# How side chains shape a nanobody's fit to a tetratricopeptide repeat protein

The surface this nanobody covers is mostly helical, with a short loop, and mixes charged side chains with nonpolar ones. It belongs to a tetratricopeptide repeat-containing protein from Sphingobacteriaceae.

Target sequence: MIIFEGSRVDKFKYCNMSNRIEELTVFLQESPKDPFLKYALTMEYRKMGDVVKTRAGFEELVRDHADYVGTYYHYAKFLEEQQEKEEALLIYQKGMEIAQQKRNRHAYGELLGAYNLALGVSEDDDWDD

Starting nanobody: QVQLQESGGGLVQPGGSLRLSCAASGTTLGAGSNGWYRQAPGKERELVASIMSRGLTIYAESVEGRFTISRDNVKNTLYLQMNSLKPEDTAMYYCRDSLTGSWGQGTQVTVSS

Computed backbone of the complex, before any changes:
């Protein structure tokens, strides 16, 4: 059971994130073009609340690893959190395009659902081929 | 006071080119996203292109390959190079700074034969 006391919660949270960031940084030195490692590191910075490094990580993923489908859902959600909704909608659409090119129906459906939710549509439109 | 001033709009024939500029004062472009939006008569305002804080550019599908967004951090100015213009690109074009939520007054682009 998690008991809320600011300093204790922050201590555990910070320590855990710092260890993973160090490990991912070392792995990236060995495999600097691995999109999963860059994605994982970006997600750790997001959990940490480091907006600057999170933005940089997602932008690098789209620029250098445009076909890494896992990026688009989380990048667009991050943009919504930053009150950049119109950019998020374009990122969802780009992700749907990539998912369709790869015939990844699951990713396409998740992106479409998130896209519709961002538009203010509560219905979930599943894509059936 | 944040001010965004668009310029460069005009009348052009289909297939022509225009370059829009947006000079900013009272804010520094690039801390967030900076974008060009457009609104045609009777339609909702839509994002056309955005350049993100670290330089990533994104485009609406309808303009990709024809329009290029760029930002000059020294001049604090946002640009939109519009090539291969079509009648459906006719709209009022607005500059936006996401950090401050500020909009320009708009510049009219009209593509007509």
């Amino acid at each position: 059971m998690i008991i809320f006391e600011g300093s204790r919660v922050d201590k555990f949270k910070y320590c855990n994130m710092s260890n993973r960031i160090e490990e991912l940084t070392v792995f990236l030195q060995e495999s600097p073009k691995d999109p999963f490692l860059k994605y994982a590191l970006t997600m750790e910075y997001r959990k940490m609340g480091d907006v600057v490094k999170t933005r940089a990580g997602f932008e690098e993923l789209v620029r250098d690893h445009a076909d890494y489908v896992g990026t688009y859902y989380h990048y667009a959600k991050f943009l919504e959190e930053q009150q950049e909704k119109e950019e998020a909608l374009l990122i969802y659409q780009k992700g749907m395009e990539i998912a369709q090119q790869k015939r990844n129906r699951h990713a396409y459906g998740e992106l479409l659902g998130a896209y519709n939710l961002a538009l203010g549509v509560s219905e979930d439109d599943d894509w059936d081929d | 006071q944040v001010q965004l001033q668009e310029s460069g709009g005009g009348l052009v024939q289909p297939g022509g080119s225009l370059r829009l500029s947006c000079a900013a004062s009272g804010t520094t472009l690039g801390a967030g996203s900076n974008g060009w939006y457009r609104q045609a008569p009777g339609k909702e305002r839509e994002l056309v292109a955005s350049i993100m804080s670290r330089g990533l550019t994104i485009y609406a599908e309808s303009v990709e390959g024809r329009f290029t967004i760029s930002r000059d951090n020294v001049k604090n100015t946002l640009y939109l190079q519009m090539n291969s213009l079509k009648p459906e690109d006719t709209a009022m074009y607005y500059c936006r700074d996401s950090l401050t939520g500020s909009w320009g007054q708009g510049t009219q682009v009209t593509v007509s034969s």

All structures and binding outcomes here are computed, not measured. Numbering runs sequentially along each chain rather than by an antibody scheme. Every change is in the binder, and each mutant is built from, and compared with, the best design so far.

## 1. Positions 53 and 54

In the binder's CDR2 loop, S53 hydrogen-bonds to target E59. Binder R54 rests against target A56 and E59, with backbone hydrogen bonds to E59 and R63. Does S to G at position 53, with R to M at position 54, bring about stronger binding?

No, predicted binding weakens. M54 keeps arginine's contacts, while G53 reaches target E59 only through a backbone bond. Losing the serine hydroxyl or the positive charge near that glutamate could be responsible.

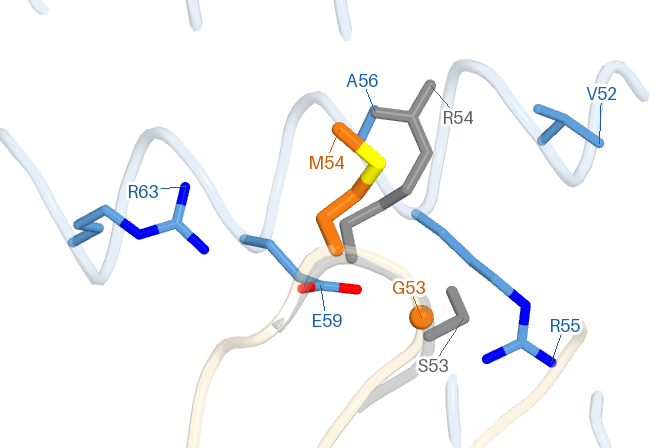
S to G at position 53 and R to M at position 54 near target A56, E59 and R63, with old side chains gray, new ones orange and target residues blue. These views use one predicted model apiece and draw its polar contacts as dashes; the text goes by what most predictions agree on, which may be fewer bonds.

## 2. Positions 54 and 59

Binder R54 contacts target A56, E59 and R63, while binder Y59 grazes target L90. In your view, does R to S at position 54, with Y to S at position 59, make the binder stick better?

No, it makes predicted binding far worse. No reliable bound arrangement emerges, so contacts cannot show which change is to blame.

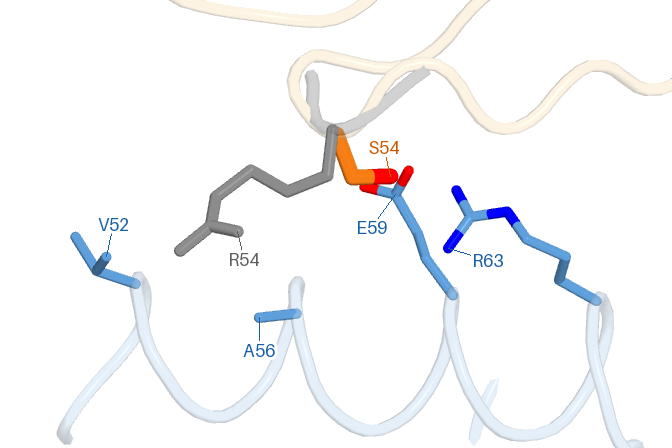
R to S at position 54 near target A56, E59 and R63.

## 3. Positions 33 and 56

Binder S33, in CDR1, hydrogen-bonds to target E84 and touches E87. Binder L56 nestles among target E59, V62, R63 and Y75. What verdict would you give S to A at position 33 with L to G at position 56?

Unfavourable; predicted binding drops sharply, and the binder's placement is uncertain. Stripping leucine from a partly nonpolar patch is plausibly costly, though the lost hydroxyl may also matter.

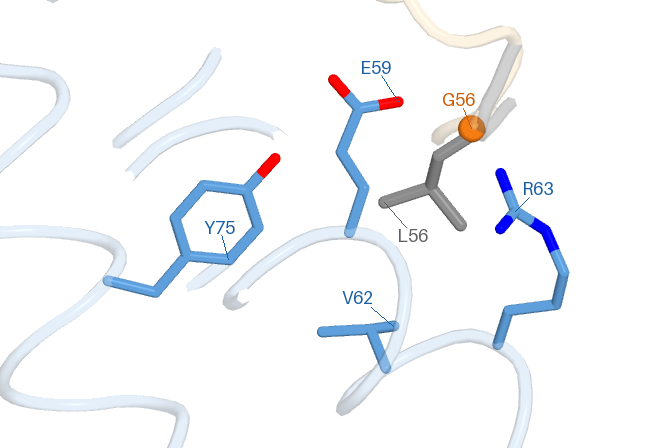
L to G at position 56 near target E59, V62, R63 and Y75.

## 4. Position 54

Imagine a mutant differing only by R to Y at position 54, where arginine lies against target A56 and E59. How would its affinity compare?

Predicted affinity is far lower, with no dependable model of the complex. This single change suggests that a flexible, positive side chain suits the neighbourhood of target E59 better than a rigid, neutral ring.

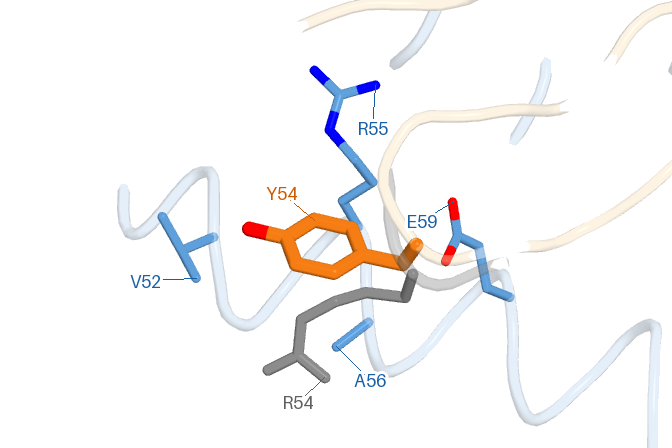
R to Y at position 54 near target R55, A56 and E59.

## 5. Position 98

Binder S98, in CDR3, only brushes target E84. True or false: with S to T at position 98, the binder no longer binds as well as the best design so far.

False; it is predicted to bind better, and T98 is carried forward. Threonine settles against target E84, probably because its extra methyl group fills space that serine leaves open.

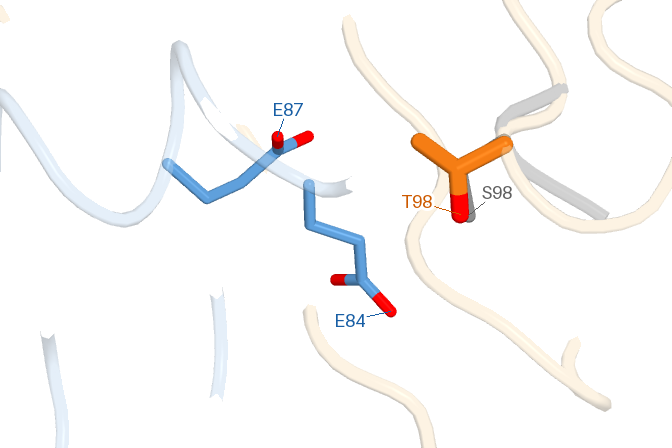
S to T at position 98 near target E84 and E87.

## 6. Positions 53 and 59

Binder S53 has both side-chain and backbone hydrogen bonds to target E59, and binder Y59 skims target L90. Is S to G at position 53, with Y to T at position 59, expected to enhance or reduce affinity?

It is expected to reduce it greatly. G53 retains only the backbone bond, and T59 still skims target L90. The missing hydrogen bond may contribute, as may the loss of the aromatic ring.

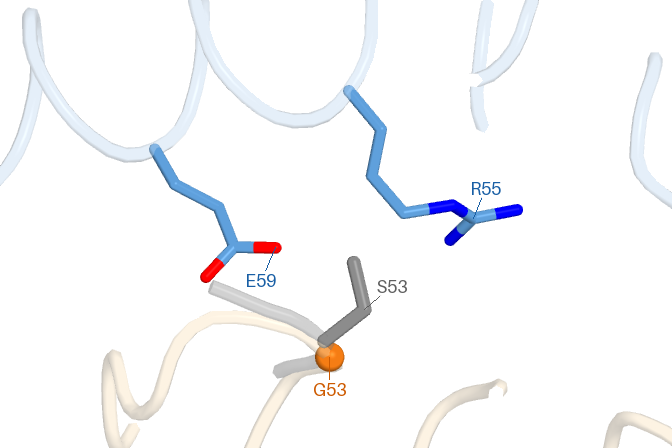
S to G at position 53 near target R55 and E59.

## 7. Positions 50 and 56

Binder S50 hydrogen-bonds to target E87, and binder L56 sits against target E59, V62, R63 and Y75. Does S to E at position 50, with L to Y at position 56, strengthen binding?

No, computed binding weakens severely, and the binder cannot be placed reliably. Glutamate may repel target E87, and tyrosine may be too bulky for leucine's niche.

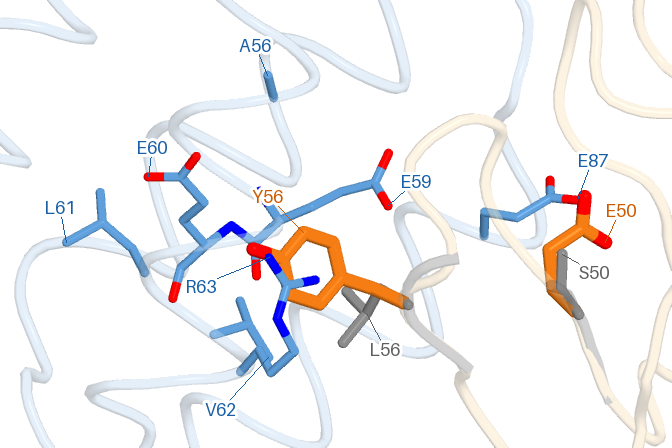
S to E at position 50 and L to Y at position 56 near target E59, V62, R63 and E87.

## 8. Position 59

Binder Y59 makes only glancing contact with target L90. Would you say Y to F at position 59 makes the binder stick better?

Yes, it improves predicted binding, and F59 joins T98 in the best design so far. The ring, now without its hydroxyl, still hardly reaches target L90, so the contacts do not explain the gain.

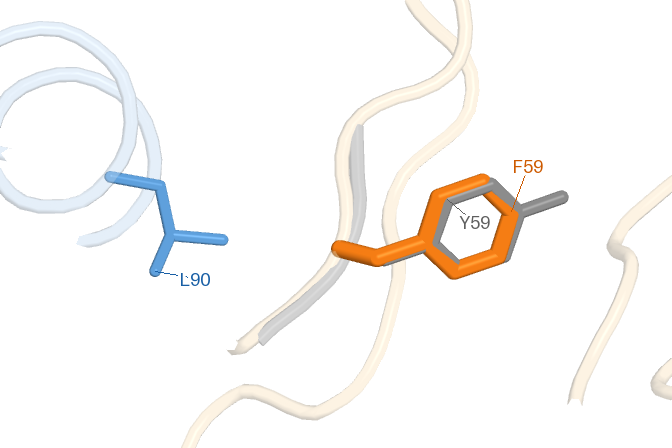
Y to F at position 59 near target L90.

## 9. Position 53

Binder S53 hydrogen-bonds to target E59. What is your verdict on S to E at position 53?

Unfavourable; modelled binding falls steeply. E53 forms a salt bridge with target R55 and a backbone bond to target E59, but brings its negative charge close to the latter. Binder S33 and S50 also lose their hold on target E87. Repulsion and these losses probably outweigh the new bridge.

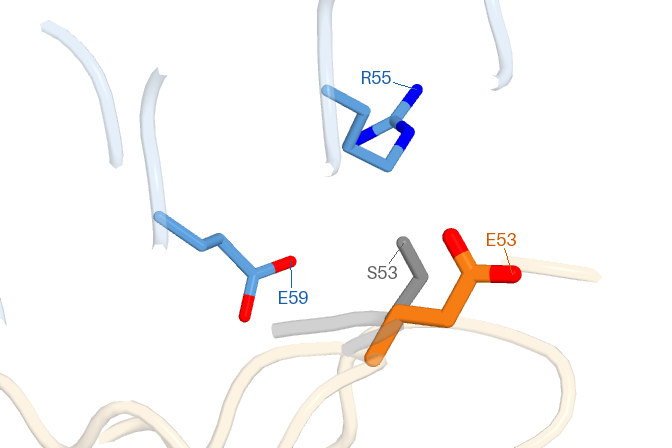
S to E at position 53 near target R55 and E59.

## 10. Positions 55 and 98

Binder G55 makes a backbone hydrogen bond to target E59, and binder T98 leans on target E84. Imagine G to Y at position 55 together with T to R at position 98. How would affinity compare?

Predicted affinity is much lower, and the bound arrangement is uncertain. Tyrosine may distort a CDR2 turn that relies on glycine's flexibility, but this mutant cannot separate the two changes.

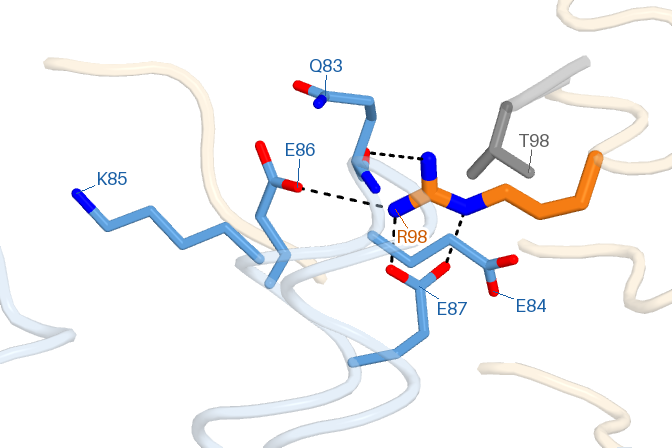
T to R at position 98 near target Q83, E84, E86 and E87.

## 11. Position 98

Binder T98 rests on target E84. True or false: with only T to R at position 98, the binder no longer binds as well.

False; it is predicted to bind about as well, and T98 stays. R98 forms salt bridges with target E86 and E87, touches E84 and hydrogen-bonds to the Q83 backbone. Binder E64 also pairs with target K94. However, binder S33 and S50 lose contacts with target E87, which may cancel the gains.

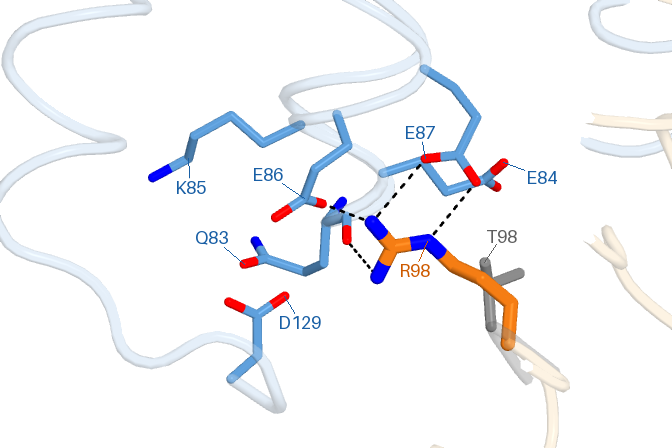
T to R at position 98 beside target Q83, E84, E86 and E87.

## 12. Positions 53 and 98

Binder S53 bonds to target E59, and binder T98 touches target E84. Is S to E at position 53, combined with T to R at position 98, expected to enhance or reduce affinity?

It is expected to enhance it, and both changes are kept, although neither helps alone. Salt bridges link binder E53 to target R55, binder R98 to target E86 and E87, and binder E64 to target K94. Binder S33 loses its contacts, and S50 its hydrogen bond.

E53 has its backbone bond to target E59 without the close approach of like charges seen in mutant 9. Perhaps R98 shifts the binder enough to relieve that repulsion.

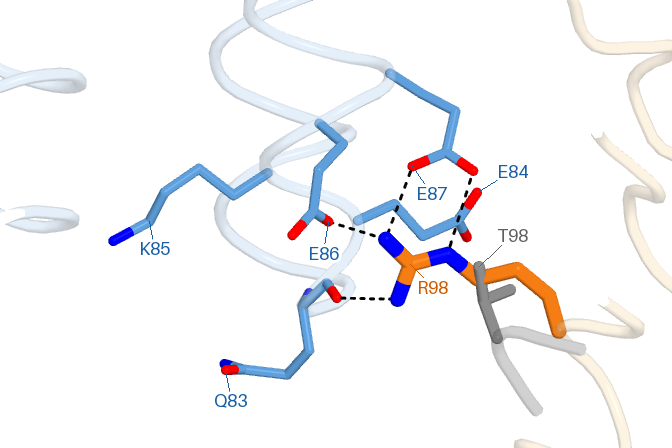
T to R at position 98 with target Q83, E84, E86 and E87.

## 13. Positions 50 and 56

Binder S50 now just grazes target E87, while binder L56 lies against target E59, V62 and R63. Does S to T at position 50, with L to S at position 56, bring stronger binding?

No, predicted binding weakens greatly, leaving no trustworthy placement. Small, polar serine probably cannot cover target V62 as leucine does, although threonine may share the blame.

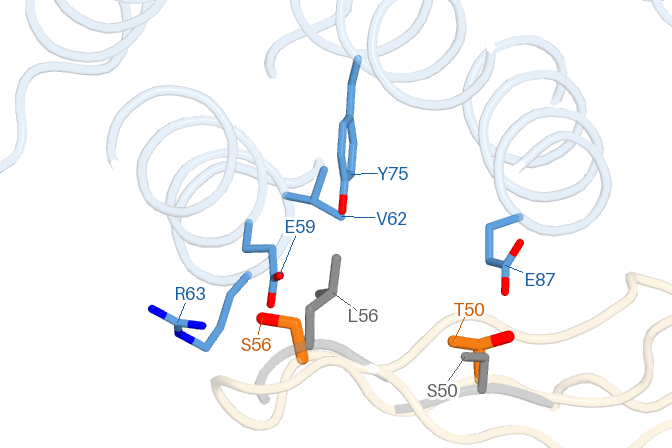
S to T at position 50 and L to S at position 56 near target E59, V62, R63 and E87.

## 14. Positions 54 and 98

Binder R54 touches target A56 and E59, and binder R98 engages target Q83, E84, E86 and E87. Do you think R to H at position 54, with R to A at position 98, helps the binder stick?

No, predicted binding is far worse, and no convincing complex emerges. Removing two positive side chains that face glutamates likely costs both attraction and packing.

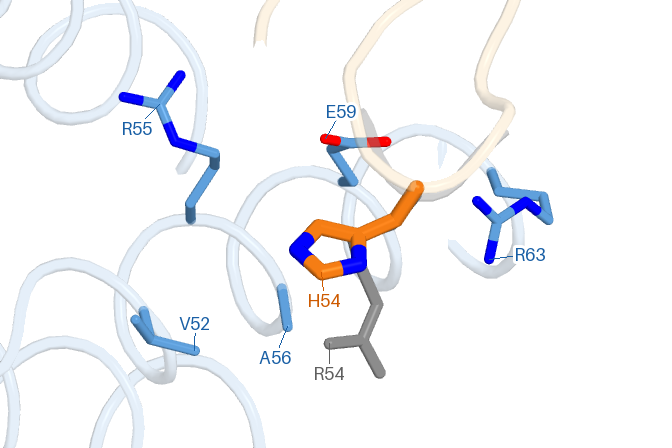
R to H at position 54 near target A56, E59 and R63.

## 15. Position 55

Binder G55 holds target E59 through a backbone hydrogen bond. What verdict would you give G to L at position 55?

Unfavourable; computed binding goes far down. L55 loses that bond and scarcely meets target E59, though binder R54 regains a backbone bond to target R63. The loop probably needs a shape that glycine adopts more easily.

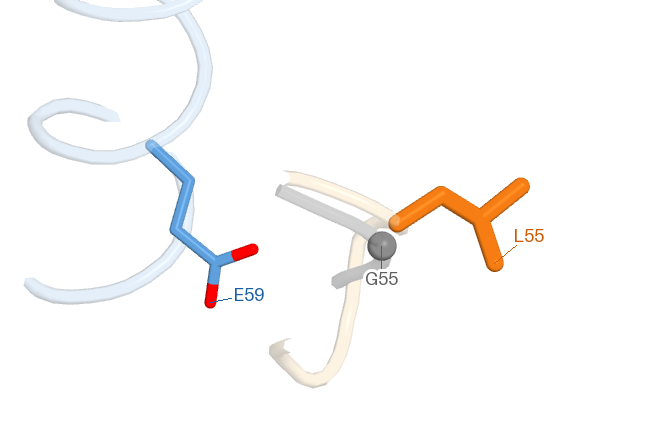
G to L at position 55 near target E59.

## What the predictions favor

The best design overall is mutant 12, predicted to bind far better than the start, with a confidently modelled interface. Its net changes are S to E at position 53, Y to F at position 59 and S to R at position 98.

Final nanobody: QVQLQESGGGLVQPGGSLRLSCAASGTTLGAGSNGWYRQAPGKERELVASIMERGLTIFAESVEGRFTISRDNVKNTLYLQMNSLKPEDTAMYYCRDRLTGSWGQGTQVTVSS

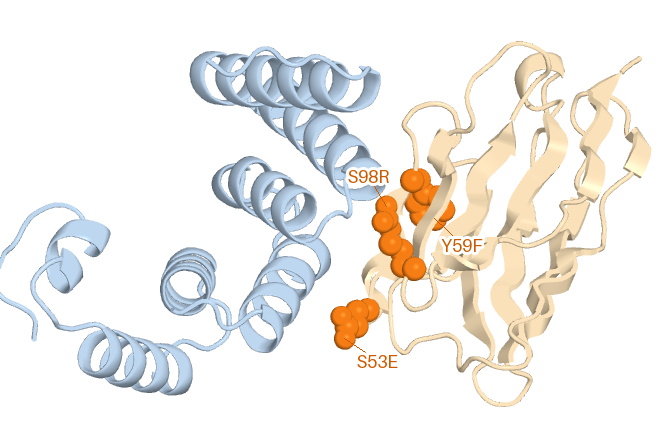
The final complex, with the target pale blue, the binder pale orange and side chains that differ from the start as orange spheres.

The predictions favor a CDR2 whose backbone, from positions 53 to 56, hydrogen-bonds to target E59. Arginine suits position 54 and glycine position 55. Leucine appears to suit position 56, though it is never changed alone. Binder Y37, L47, M52 and I58, all unvaried, supply packing across target L79, E86, E87 and L90. Phenylalanine is preferred to tyrosine at binder position 59, for unclear reasons.

They also favor complementary charges introduced together: binder E53 facing target R55, and binder R98 facing target E86 and E87. They argue against E53 without R98, replacing R54, adding bulk at position 55 and, less certainly, placing glycine at position 53 or giving up L56.